The target is an RNA-binding protein from Coprothermobacter, or possibly one domain of it.

Target sequence (residues cited without a prefix): MCRSNTDSITRNISVGDVVKSVSGRTKGRFFVVVAENDRYVFLSDGENWPIGKSKKKNRKHVEGVGLKVERISDEEIRRFLRDLSRGGND

Starting antibody Fv (heavy chain H: and light chain L:, each numbered sequentially): VH: QVQLKESGPGLVAPSQSLSITCTVSGFSDTDLLDNWIRQPPGKGLEWLGMILSNGRAFYNSALKSRLSITKDNSKSQVFLKMNSLQTDDTARYYCAREVSLPGDRLAFEYWGQGTLVTVSA VL: DIQMTQTTSSLSASLGDRVTISCRASHDIDGALNWYQQKPDGTLKLLIYYASSLHSGVPSRFSGSGSGTDYSLTISNLEQEDVATYFCQQNDQSASTFGGGTKLEIK

Folding the sequences together gives this model.
């Protein structure tokens, strides 16, 4: 079948991208990709999963949201994701 | 069948460096995650670090300043280097391959038999 | 780091017994808990992944349960081949950690 735009966006997920978890207890939460390969993504929220202790997920369990964090540090990730959640919930 | 085998020096003097090679044989999949674990005699398991197929590595924070994990995909080898050895670094060192199991759950499905490294004057 | 605690370091039981080994995480690990068996010769194998899923080829007398911070491994109808040390592992973070192990002996 034809490749969808969703497949192209998922395939292009790279370090710095903001993603949303689509599975498990973190479903609906935002993360920043801090490492990846063709199968897995390593996710940080800068607090429960800091950069050095990332959450490991198969890349098919996240989806990009079209945003990118320029500076990858736990502090910047926390700030960025907090602002994103408040903008959606406030 | 996937098999892992560690190859190391056996005996090393304090303050020197340790180098261990994990050779992976069987069906190759370059997207897997390879881990290093050690076990001091009579003690439990301590995770040392892991490496992605693209060479990005994660380390045990307590040991990070002394550890380096690298790989050579063309030879199906993963390398552990540890600097500034002390006698309490005496342990059996294991490599383990982390795979995706049903439900896309990650676990260390394949283990090498481990290689004993003794740090002694 | 997430600390994994197995309060029982050794356990002695009889053939045919049902034994339960406990594992507690310092933080909620969302079921990302694996169990490994280490035989006396040092060989390790996966028993249970994601708290309760039985790995292929593992006897059905092994089972896992728990959620949040509290998990357990149960061995029903204990057999001589079950003499081993059992480790839990959190795999919620890339910096994985293991419990201290529970050594099981048959009396």
């Amino acid at each position: 079948m034809c490749r969808s735009n969703t497949d192209s966006i998922t395939r292009n997920i790279s370090v710095g991208d903001v993603v949303k978890s689509v599975s498990g207890r973190t479903k609906g939460r935002f993360f920043v990709v801090v490492a990846e390969n063709d199968r897995y993504v390593f996710l940080s929220d800068g607090e429960n999963w800091p950069i050095g202790k990332s959450k490991k997920k198969n890349r098919k369990h996240v989806e990009g949201v079209g945003l990118k964090v320029e500076r990858i540090s736990d502090e910047e990730i926390r700030r960025f994701l907090r602002d994103l959640s408040r903008g959606g919930n406030d | 069948q996937v098999q892992l085998k560690e190859s190391g020096p056996g005996l090393v003097a304090p303050s020197q460096s340790l180098s261990i090679t994990c050779t992976v044989s069987g069906f190759s999949d370059t997207d897997l995650l390879d881990n290093w674990i050690r076990q001091p005699p009579g003690k439990g398991l301590e995770w040392l670090g892991m490496i992605l197929s693209n060479g990005r590595a994660f380390y045990n924070s307590a040991l990070k300043s002394r550890l380096s994990i690298t790989k050579d995909n063309s030879k199906s080898q993963v390398f552990l280097k540890m600097n500034s050895l002390q006698t309490d670094d005496t342990a059996r060192y294991y490599c383990a391959r982390e795979v995706s199991l049903p439900g896309d759950r990650l676990a260390f499905e394949y283990w090498g038999q481990g290689t004993l490294v003794t740090v002694s004057a | 780091d997430i600390q994994m605690t197995q309060t029982t370091s050794s356990l002695s039981a009889s053939l045919g017994d049902r034994v339960t080994i406990s594992c507690r995480a310092s933080h909620d690990i969302d079921g990302a808990l694996n169990w490994y068996q280490q035989k006396p010769d040092g060989t390790l194998k996966l028993l249970i992944y994601y708290a309760s899923s039985l790995h292929s080829g593992v006897p059905s007398r092994f089972s896992g349960s728990g959620s949040g911070t509290d998990y357990s491994l149960t061995i029903s109808n204990l057999e001589q081949e079950d003499v081993a040390t059992y480790f839990c592992q959190q795999n919620d973070q890339s910096a994985s950690t293991f419990g201290g192990g529970t050594k099981l002996e048959i009396k």

Every structure and binding effect described here is a computer prediction, not a measurement.

## Mutant 1

Q: In the starting design, H:Met50 lies against Phe42, H:Arg56 touches Ala35 and hydrogen-bonds to the Val34 backbone, and L:Asn91 hydrogen-bonds to Lys56. How does H:Met50→Leu + H:Arg56→Tyr + L:Asn91→Arg rate as a modification?

A: Very harmful, most likely, so the starting design remains the current lead. H:Tyr56 keeps only Ala35, H:Leu50 loses Phe42, and L:Arg91 merely grazes Lys56. Arginine may repel that lysine, but the three effects cannot be separated.

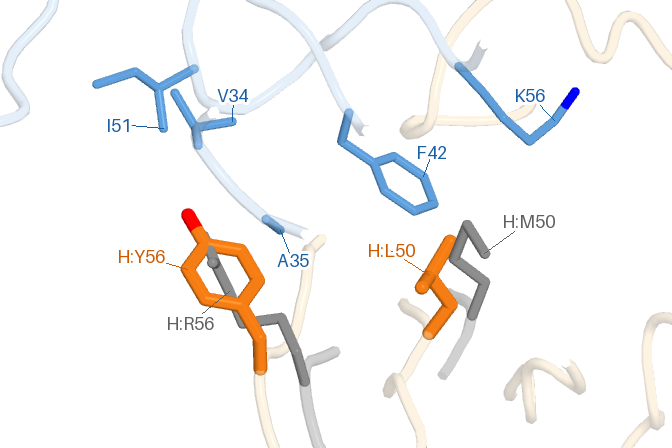
H:Arg56→Tyr and H:Met50→Leu, with old side chains gray, new ones orange, and target residues including Val34, Ala35 and Phe42 blue. Dashes in these pictures mark polar contacts in a single prediction; the text goes by what most predictions agree on, which may be fewer bonds.

## Mutant 2

Q: L:Ser94 touches Phe42 and Lys56, and bonds to the Ser54 backbone through both its hydroxyl and its own backbone. Does L:Ser94→Val confer improved recognition of the target?

A: Yes, predicted recognition improves, and this becomes the current lead. Valine keeps the backbone bond and nestles against Phe42, Ser54 and Lys56, though H:Arg56 loses its bond to Val34. Nonpolar bulk beside the aromatic ring probably outweighs the lost hydroxyl.

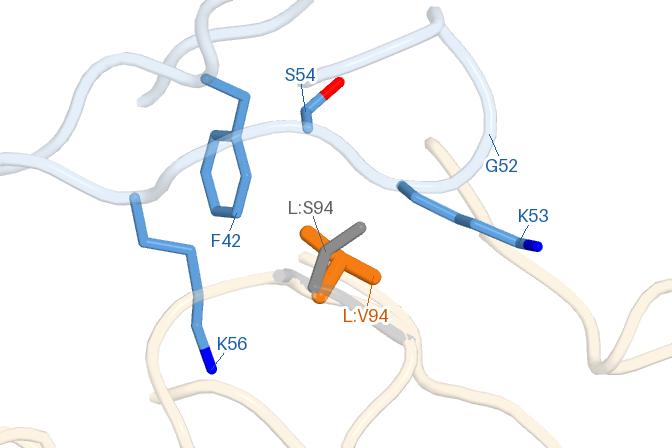
L:Ser94→Val beside target Phe42, Ser54 and Lys56.

## Mutant 3

Q: L:Ala95 rests against Lys53. Does L:Ala95→Ser improve complementarity at the interface?

A: No, predicted binding is about the same, and alanine stays. Serine also touches Lys53, and its hydroxyl apparently finds no partner on the target.

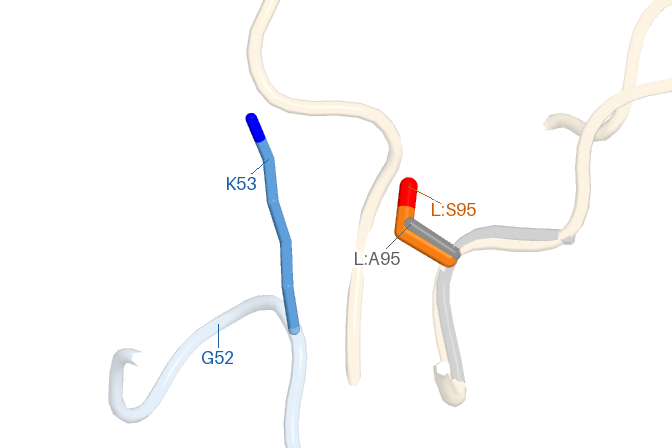
L:Ala95→Ser beside target Gly52 and Lys53.

## Mutant 4

Q: H:Ser53 grazes Asn37, and L:Asn91 bonds to Lys56. H:Asp104 touches Asn58, forms a salt bridge with Lys60 and hydrogen-bonds to His61. What's the verdict on H:Ser53→Leu + H:Asp104→Thr + L:Asn91→Gln?

A: Unfavourable, with much weaker predicted binding. H:Leu53 has no lasting contact, H:Thr104 trades the aspartate's partners for a backbone bond to Tyr40, and L:Gln91 still bonds to Lys56. The losses at H:104 may contribute, but no replacement can be singled out.

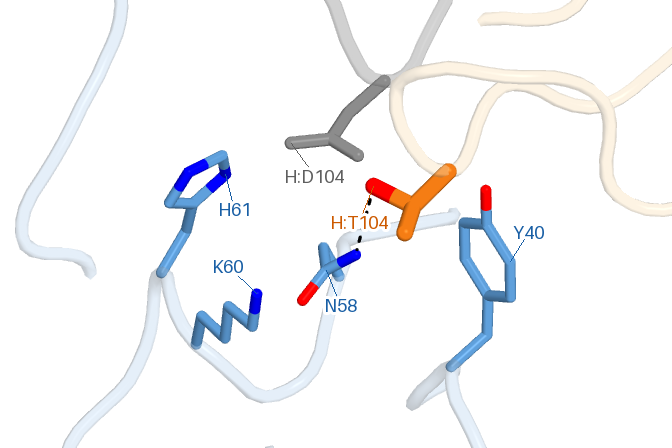
H:Asp104→Thr among target Tyr40, Asn58, Lys60 and His61.

## Mutant 5

Q: H:Leu52 touches Phe42, H:Phe58 covers Ala35, Phe42 and Gly52, and L:Asp30 lies along Arg25, bonding to its backbone. How does H:Leu52→Val + H:Phe58→Asn + L:Asp30→Ser rate?

A: Very harmful, most likely. No reliable bound arrangement emerges, so the new contacts are unknown. Shrinking two hydrophobic neighbours of Phe42 is one plausible cause.

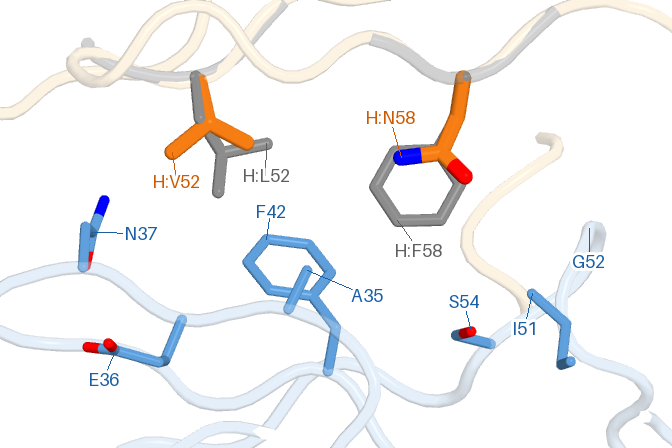
H:Leu52→Val and H:Phe58→Asn, overlaid on the current lead's pose, near target Ala35, Phe42 and Gly52.

## Mutant 6

Q: H:Leu33 touches Phe42, H:Glu98 pairs with Lys56, and H:Asp104 engages Asn58, Lys60 and His61. Does H:Leu33→Tyr + H:Glu98→Lys + H:Asp104→Ser confer improved recognition?

A: No, predicted recognition worsens sharply, and the antibody cannot be placed with confidence. Removing two acids that pair with lysines, and making one of them positive, probably spoils the charge match, although the tyrosine may also contribute.

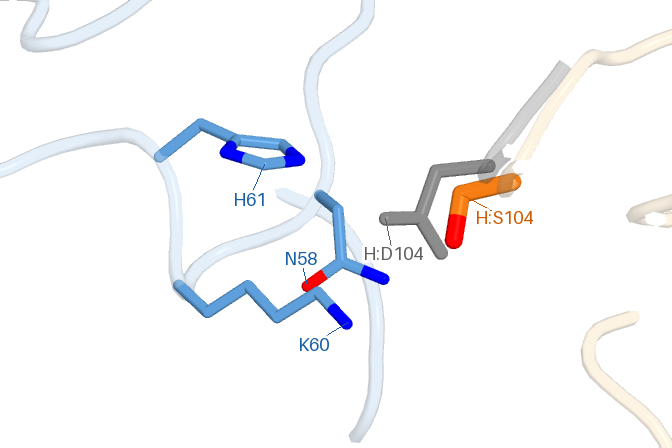
H:Asp104→Ser, overlaid on the current lead's pose, near target Asn58, Lys60 and His61.

## Mutant 7

Q: H:Asp104 meets Asn58 and His61 and pairs with Lys60. Does H:Asp104→Tyr alone improve complementarity?

A: No, computed binding is essentially unchanged, and aspartate stays. Tyrosine leans on Asn58 and Lys60 while its backbone bonds to Tyr40. Among other shifts, H:Phe58 leaves Phe42. The salt bridge seems dispensable when new contacts compensate.

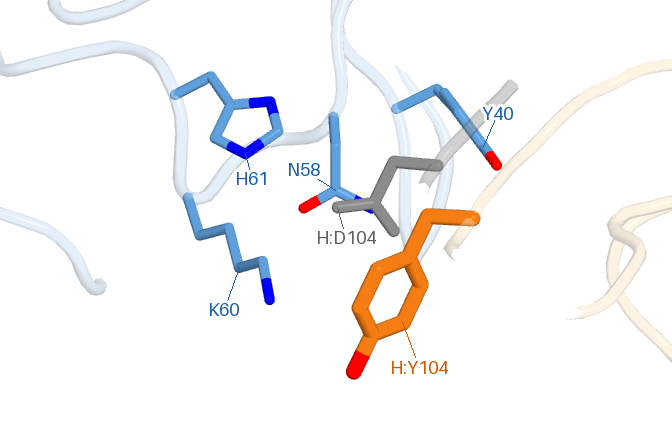
H:Asp104→Tyr among target Tyr40, Asn58, Lys60 and His61.

## Mutant 8

Q: H:Leu52 sits against Phe42. What's the verdict on H:Leu52→Glu?

A: Unfavourable, with far weaker binding expected. Glutamate still touches Phe42 and adds a hydrogen bond to Asn37, but H:Asn54 loses its bond to the Glu36 backbone. Stripping water from a carboxylate beside an aromatic ring probably costs more than the new bond repays.

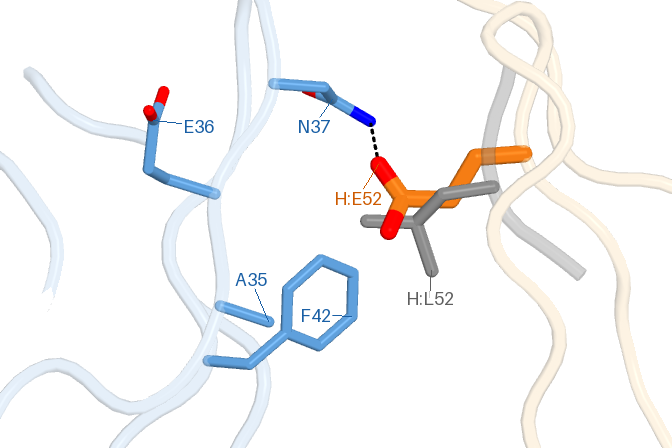
H:Leu52→Glu near target Glu36, Asn37 and Phe42.

## Mutant 9

Q: H:Asp31 lies near the similarly charged Asp38, H:Asn54 bonds to the Glu36 backbone, and H:Asp104 engages Asn58, Lys60 and His61. How does H:Asp31→Arg + H:Asn54→Lys + H:Asp104→Tyr rate?

A: Very harmful, most likely. H:Arg31 touches Asp38 and bonds through its backbone to Asn37, but approaches the positive Arg39. H:Lys54 finds no stable partner, and H:Tyr104 repeats its contacts from mutant 7. Since that tyrosine is neutral alone, suspicion falls on the two basic replacements.

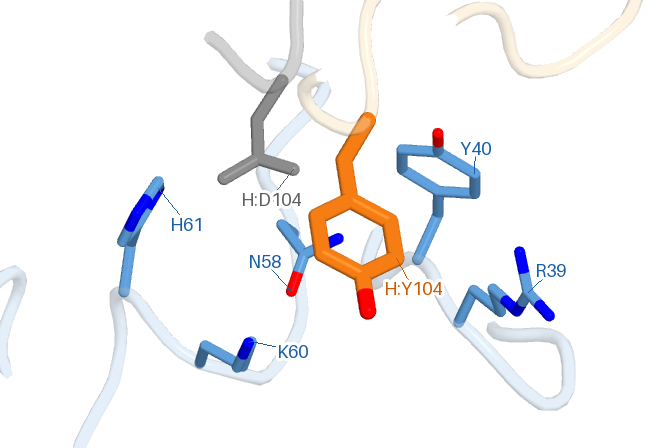
H:Asp104→Tyr near target Arg39, Tyr40, Asn58 and Lys60.

## Mutant 10

Q: H:Phe58 covers Ala35, Phe42 and Gly52. Does H:Phe58→Asp confer improved recognition?

A: No, modelled recognition is far worse. Aspartate only brushes Ile51 and Gly52, and hydrogen bonds gained elsewhere do not rescue it. A short, charged side chain presumably cannot stand in for a broad ring on this nonpolar patch.

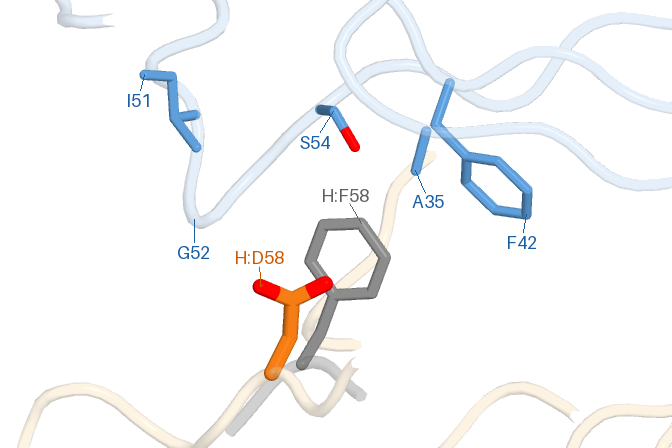
H:Phe58→Asp near target Ala35, Phe42, Ile51 and Gly52.

## Mutant 11

Q: H:Phe58 covers Ala35, Phe42 and Gly52, while L:Asp28 forms a salt bridge with Arg25 and L:Asp30 bonds to that arginine's backbone. Does H:Phe58→Val + L:Asp28→Gln + L:Asp30→Leu improve complementarity?

A: No, predicted binding worsens greatly, and the complex is too uncertain to assign contacts. Losing the ring could suffice, though removing both acids beside Arg25 may add to the damage.

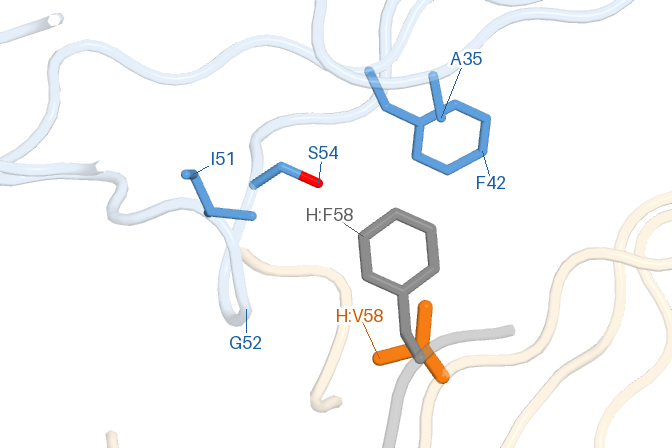
H:Phe58→Val with target Ala35, Phe42 and Gly52.

## Mutant 12

Q: L:Val94 touches Phe42, Ser54 and Lys56 and shares a backbone bond with Ser54. What's the verdict on L:Val94→Ala?

A: Unfavourable, with weaker predicted binding, so valine stays. Alanine retains Phe42 and the backbone bond but loses the close fit against Ser54 and Lys56. Together with mutant 2, this suggests that valine fills space that smaller residues leave empty.

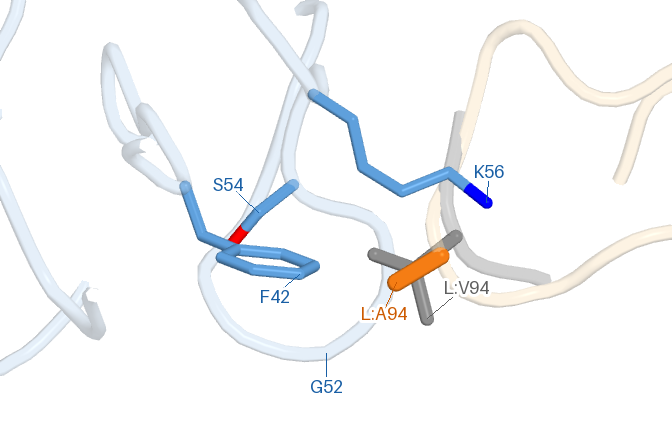
L:Val94→Ala beside target Phe42, Ser54 and Lys56.

## Mutant 13

Q: L:Gln93 rests against Lys53. How does L:Gln93→Ser rate?

A: Beneficial, most likely, and it joins L:Val94 in the current lead. Serine only skims Trp49 and the stretch from Lys53 to Lys56, so its own contacts do not explain the gain. Neighbouring L:Asp92 exchanges its Trp49 bond for a backbone bond with Lys56, and H:Ser100 gains contacts with Arg39 and Tyr40. The smaller residue may let the loop settle more favourably.

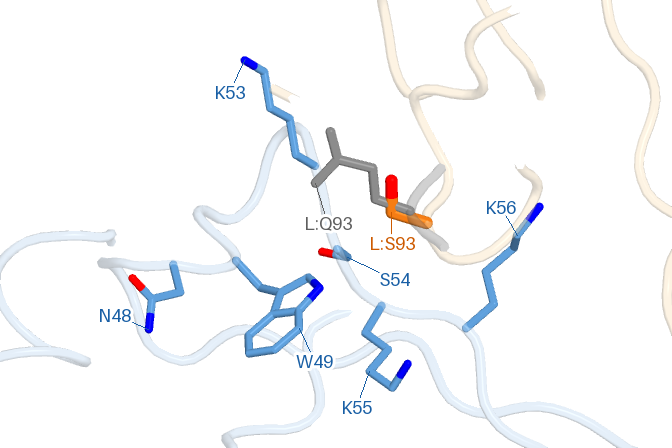
L:Gln93→Ser near target Trp49, Lys53, Lys55 and Lys56.

## Mutant 14

Q: H:Phe58 still covers Ala35, Phe42 and Gly52. Does H:Phe58→Leu confer improved recognition?

A: No, predicted recognition falls steeply. Leucine makes only a glancing contact with Ile51, even as H:Met50 and H:Leu52 pick up Phe42 and Ala35, respectively. Hydrophobicity alone appears insufficient, and the ring's reach and flat shape probably matter.

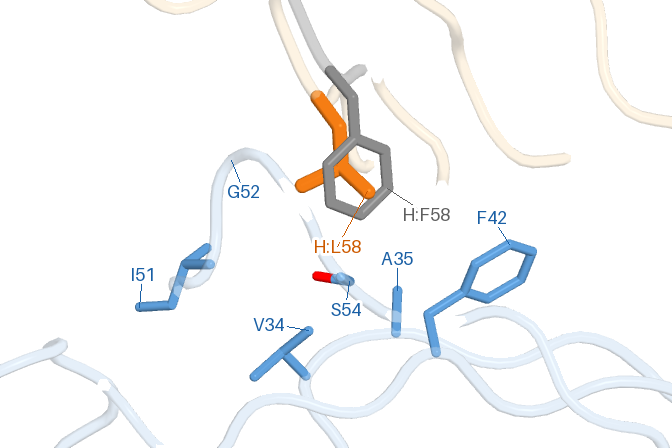
H:Phe58→Leu near target Ala35, Phe42, Ile51 and Gly52.

## Mutant 15

Q: H:Leu33 touches Phe42. Does H:Leu33→Tyr improve complementarity?

A: No, computed binding worsens. Tyrosine also meets Phe42, but H:Ser100 loses its bond to Arg39 and L:Asp28 slips off Arg25. The larger side chain may nudge the two proteins out of their earlier fit.

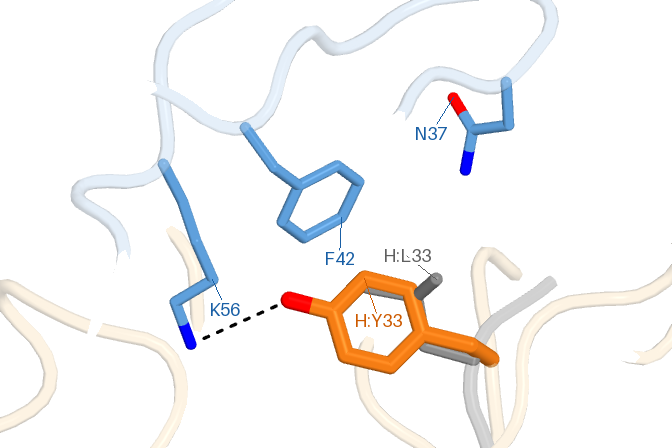
H:Leu33→Tyr near target Asn37, Phe42 and Lys56.

## Mutant 16

Q: H:Ser100 hydrogen-bonds to Arg39 and Tyr40, L:Asp28 touches Arg25, and L:Val94 fits among Phe42, Lys53, Ser54 and Lys56. What's the verdict on H:Ser100→Gln + L:Asp28→Tyr + L:Val94→Trp?

A: Unfavourable, with far weaker predicted binding and no trustworthy model of the complex. All three replacements add bulk. Crowding by tryptophan is a reasonable guess, but it is not tested alone.

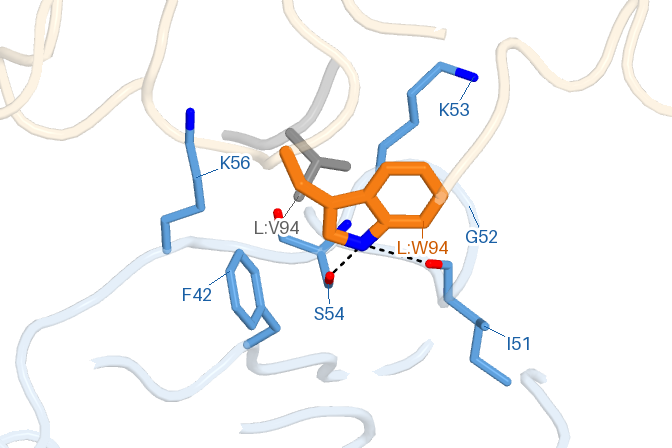
L:Val94→Trp with target Phe42, Lys53, Ser54 and Lys56.

## Mutant 17

Q: H:Asp104 now bonds to Tyr40 and Asn58 and pairs with Lys60, H:Leu106 touches Tyr40 and Lys56, and L:Ser96 grazes Lys56. How does H:Asp104→Glu + H:Leu106→Val + L:Ser96→Ala rate?

A: Harmful, most likely. H:Glu104 keeps Asn58 and Lys60 and reaches His61, H:Val106 keeps both neighbours, and L:Ala96 makes no lasting contact. However, L:Asp92 and L:Val94 both lose Lys56. These conservative replacements may together loosen the fit around that lysine.

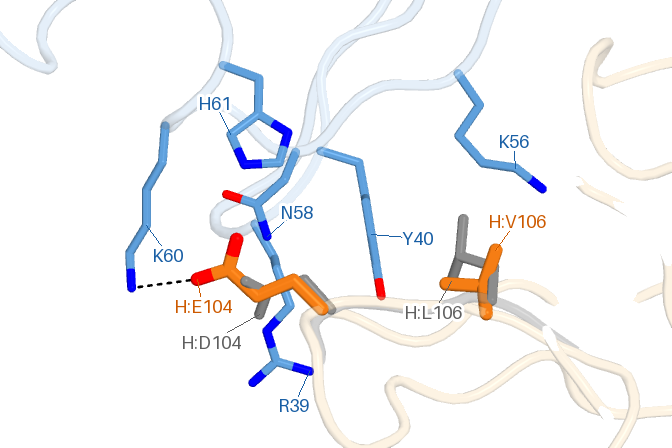
H:Asp104→Glu and H:Leu106→Val near target Tyr40, Lys56, Asn58, Lys60 and His61.

## Mutant 18

Q: H:Asp31 bonds to the Asp38 backbone while lying near its negative charge, H:Ala107 has no stable target contact, and L:Asp92 pairs with Lys55 and shares a backbone bond with Lys56. Does H:Asp31→Asn + H:Ala107→Gly + L:Asp92→Glu confer improved recognition?

A: Yes, predicted recognition improves, and all three enter the current lead. H:Asn31 lies along Asn37, Asp38 and Arg39, bonding to the backbones of the latter two. L:Glu92 keeps the aspartate's interactions and adds a salt bridge with Arg25, while H:Gly107 remains without a partner. Relief of repulsion and the longer acid's reach are both plausible reasons, though neither is isolated.

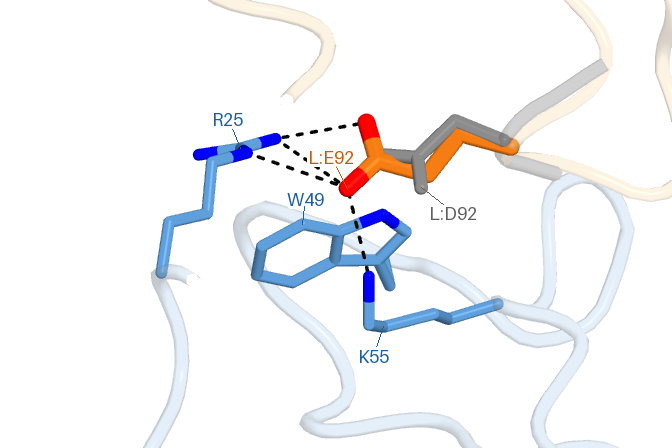
L:Asp92→Glu near target Arg25, Trp49 and Lys55.

## The resulting design

Mutant 18 is the best overall and is predicted to bind far better than the starting design. It carries H:Asp31→Asn + H:Ala107→Gly + L:Asp92→Glu + L:Gln93→Ser + L:Ser94→Val.

Final sequence: VH: QVQLKESGPGLVAPSQSLSITCTVSGFSDTNLLDNWIRQPPGKGLEWLGMILSNGRAFYNSALKSRLSITKDNSKSQVFLKMNSLQTDDTARYYCAREVSLPGDRLGFEYWGQGTLVTVSA VL: DIQMTQTTSSLSASLGDRVTISCRASHDIDGALNWYQQKPDGTLKLLIYYASSLHSGVPSRFSGSGSGTDYSLTISNLEQEDVATYFCQQNESVASTFGGGTKLEIK

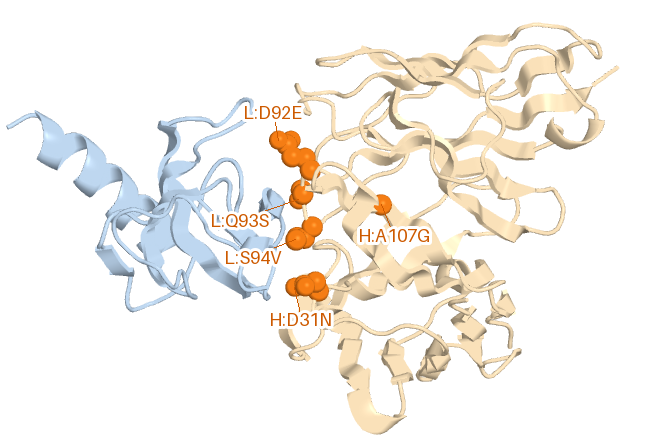
The whole final complex, with the target pale blue, the binder pale orange, and side chains that differ from the start as orange spheres.

## What this target wants

The predictions favour well-fitted nonpolar side chains around target Phe42 and Ala35. Single replacements support leucine at H:33 and H:52, valine at L:94, and phenylalanine at H:58, whose ring ends up against Val34 and Ala35. They also favour serine over glutamine at L:93, probably through an indirect effect on the loop.

Around this core, the favoured design meets basic target residues with acids: H:Glu98 at Lys56, L:Glu92 at Arg25 and Lys55, and H:Asp104 at Lys60, although tyrosine does about as well there. Neutral polar H:Asn31 and H:Ser100 line the mixed-charge stretch from Asn37 to Tyr40, and L:Asn91 bonds to Lys56. Except at H:104, these preferences rest on modelled contacts and combined replacements, so they are less certain.

The predictions argue against putting an acid at H:52 or H:58, giving up the H:58 ring even for leucine, enlarging H:33 to tyrosine, or shrinking L:94. More tentatively, they discourage a very bulky residue at L:94 and new positive charges near target Arg39 or Lys56.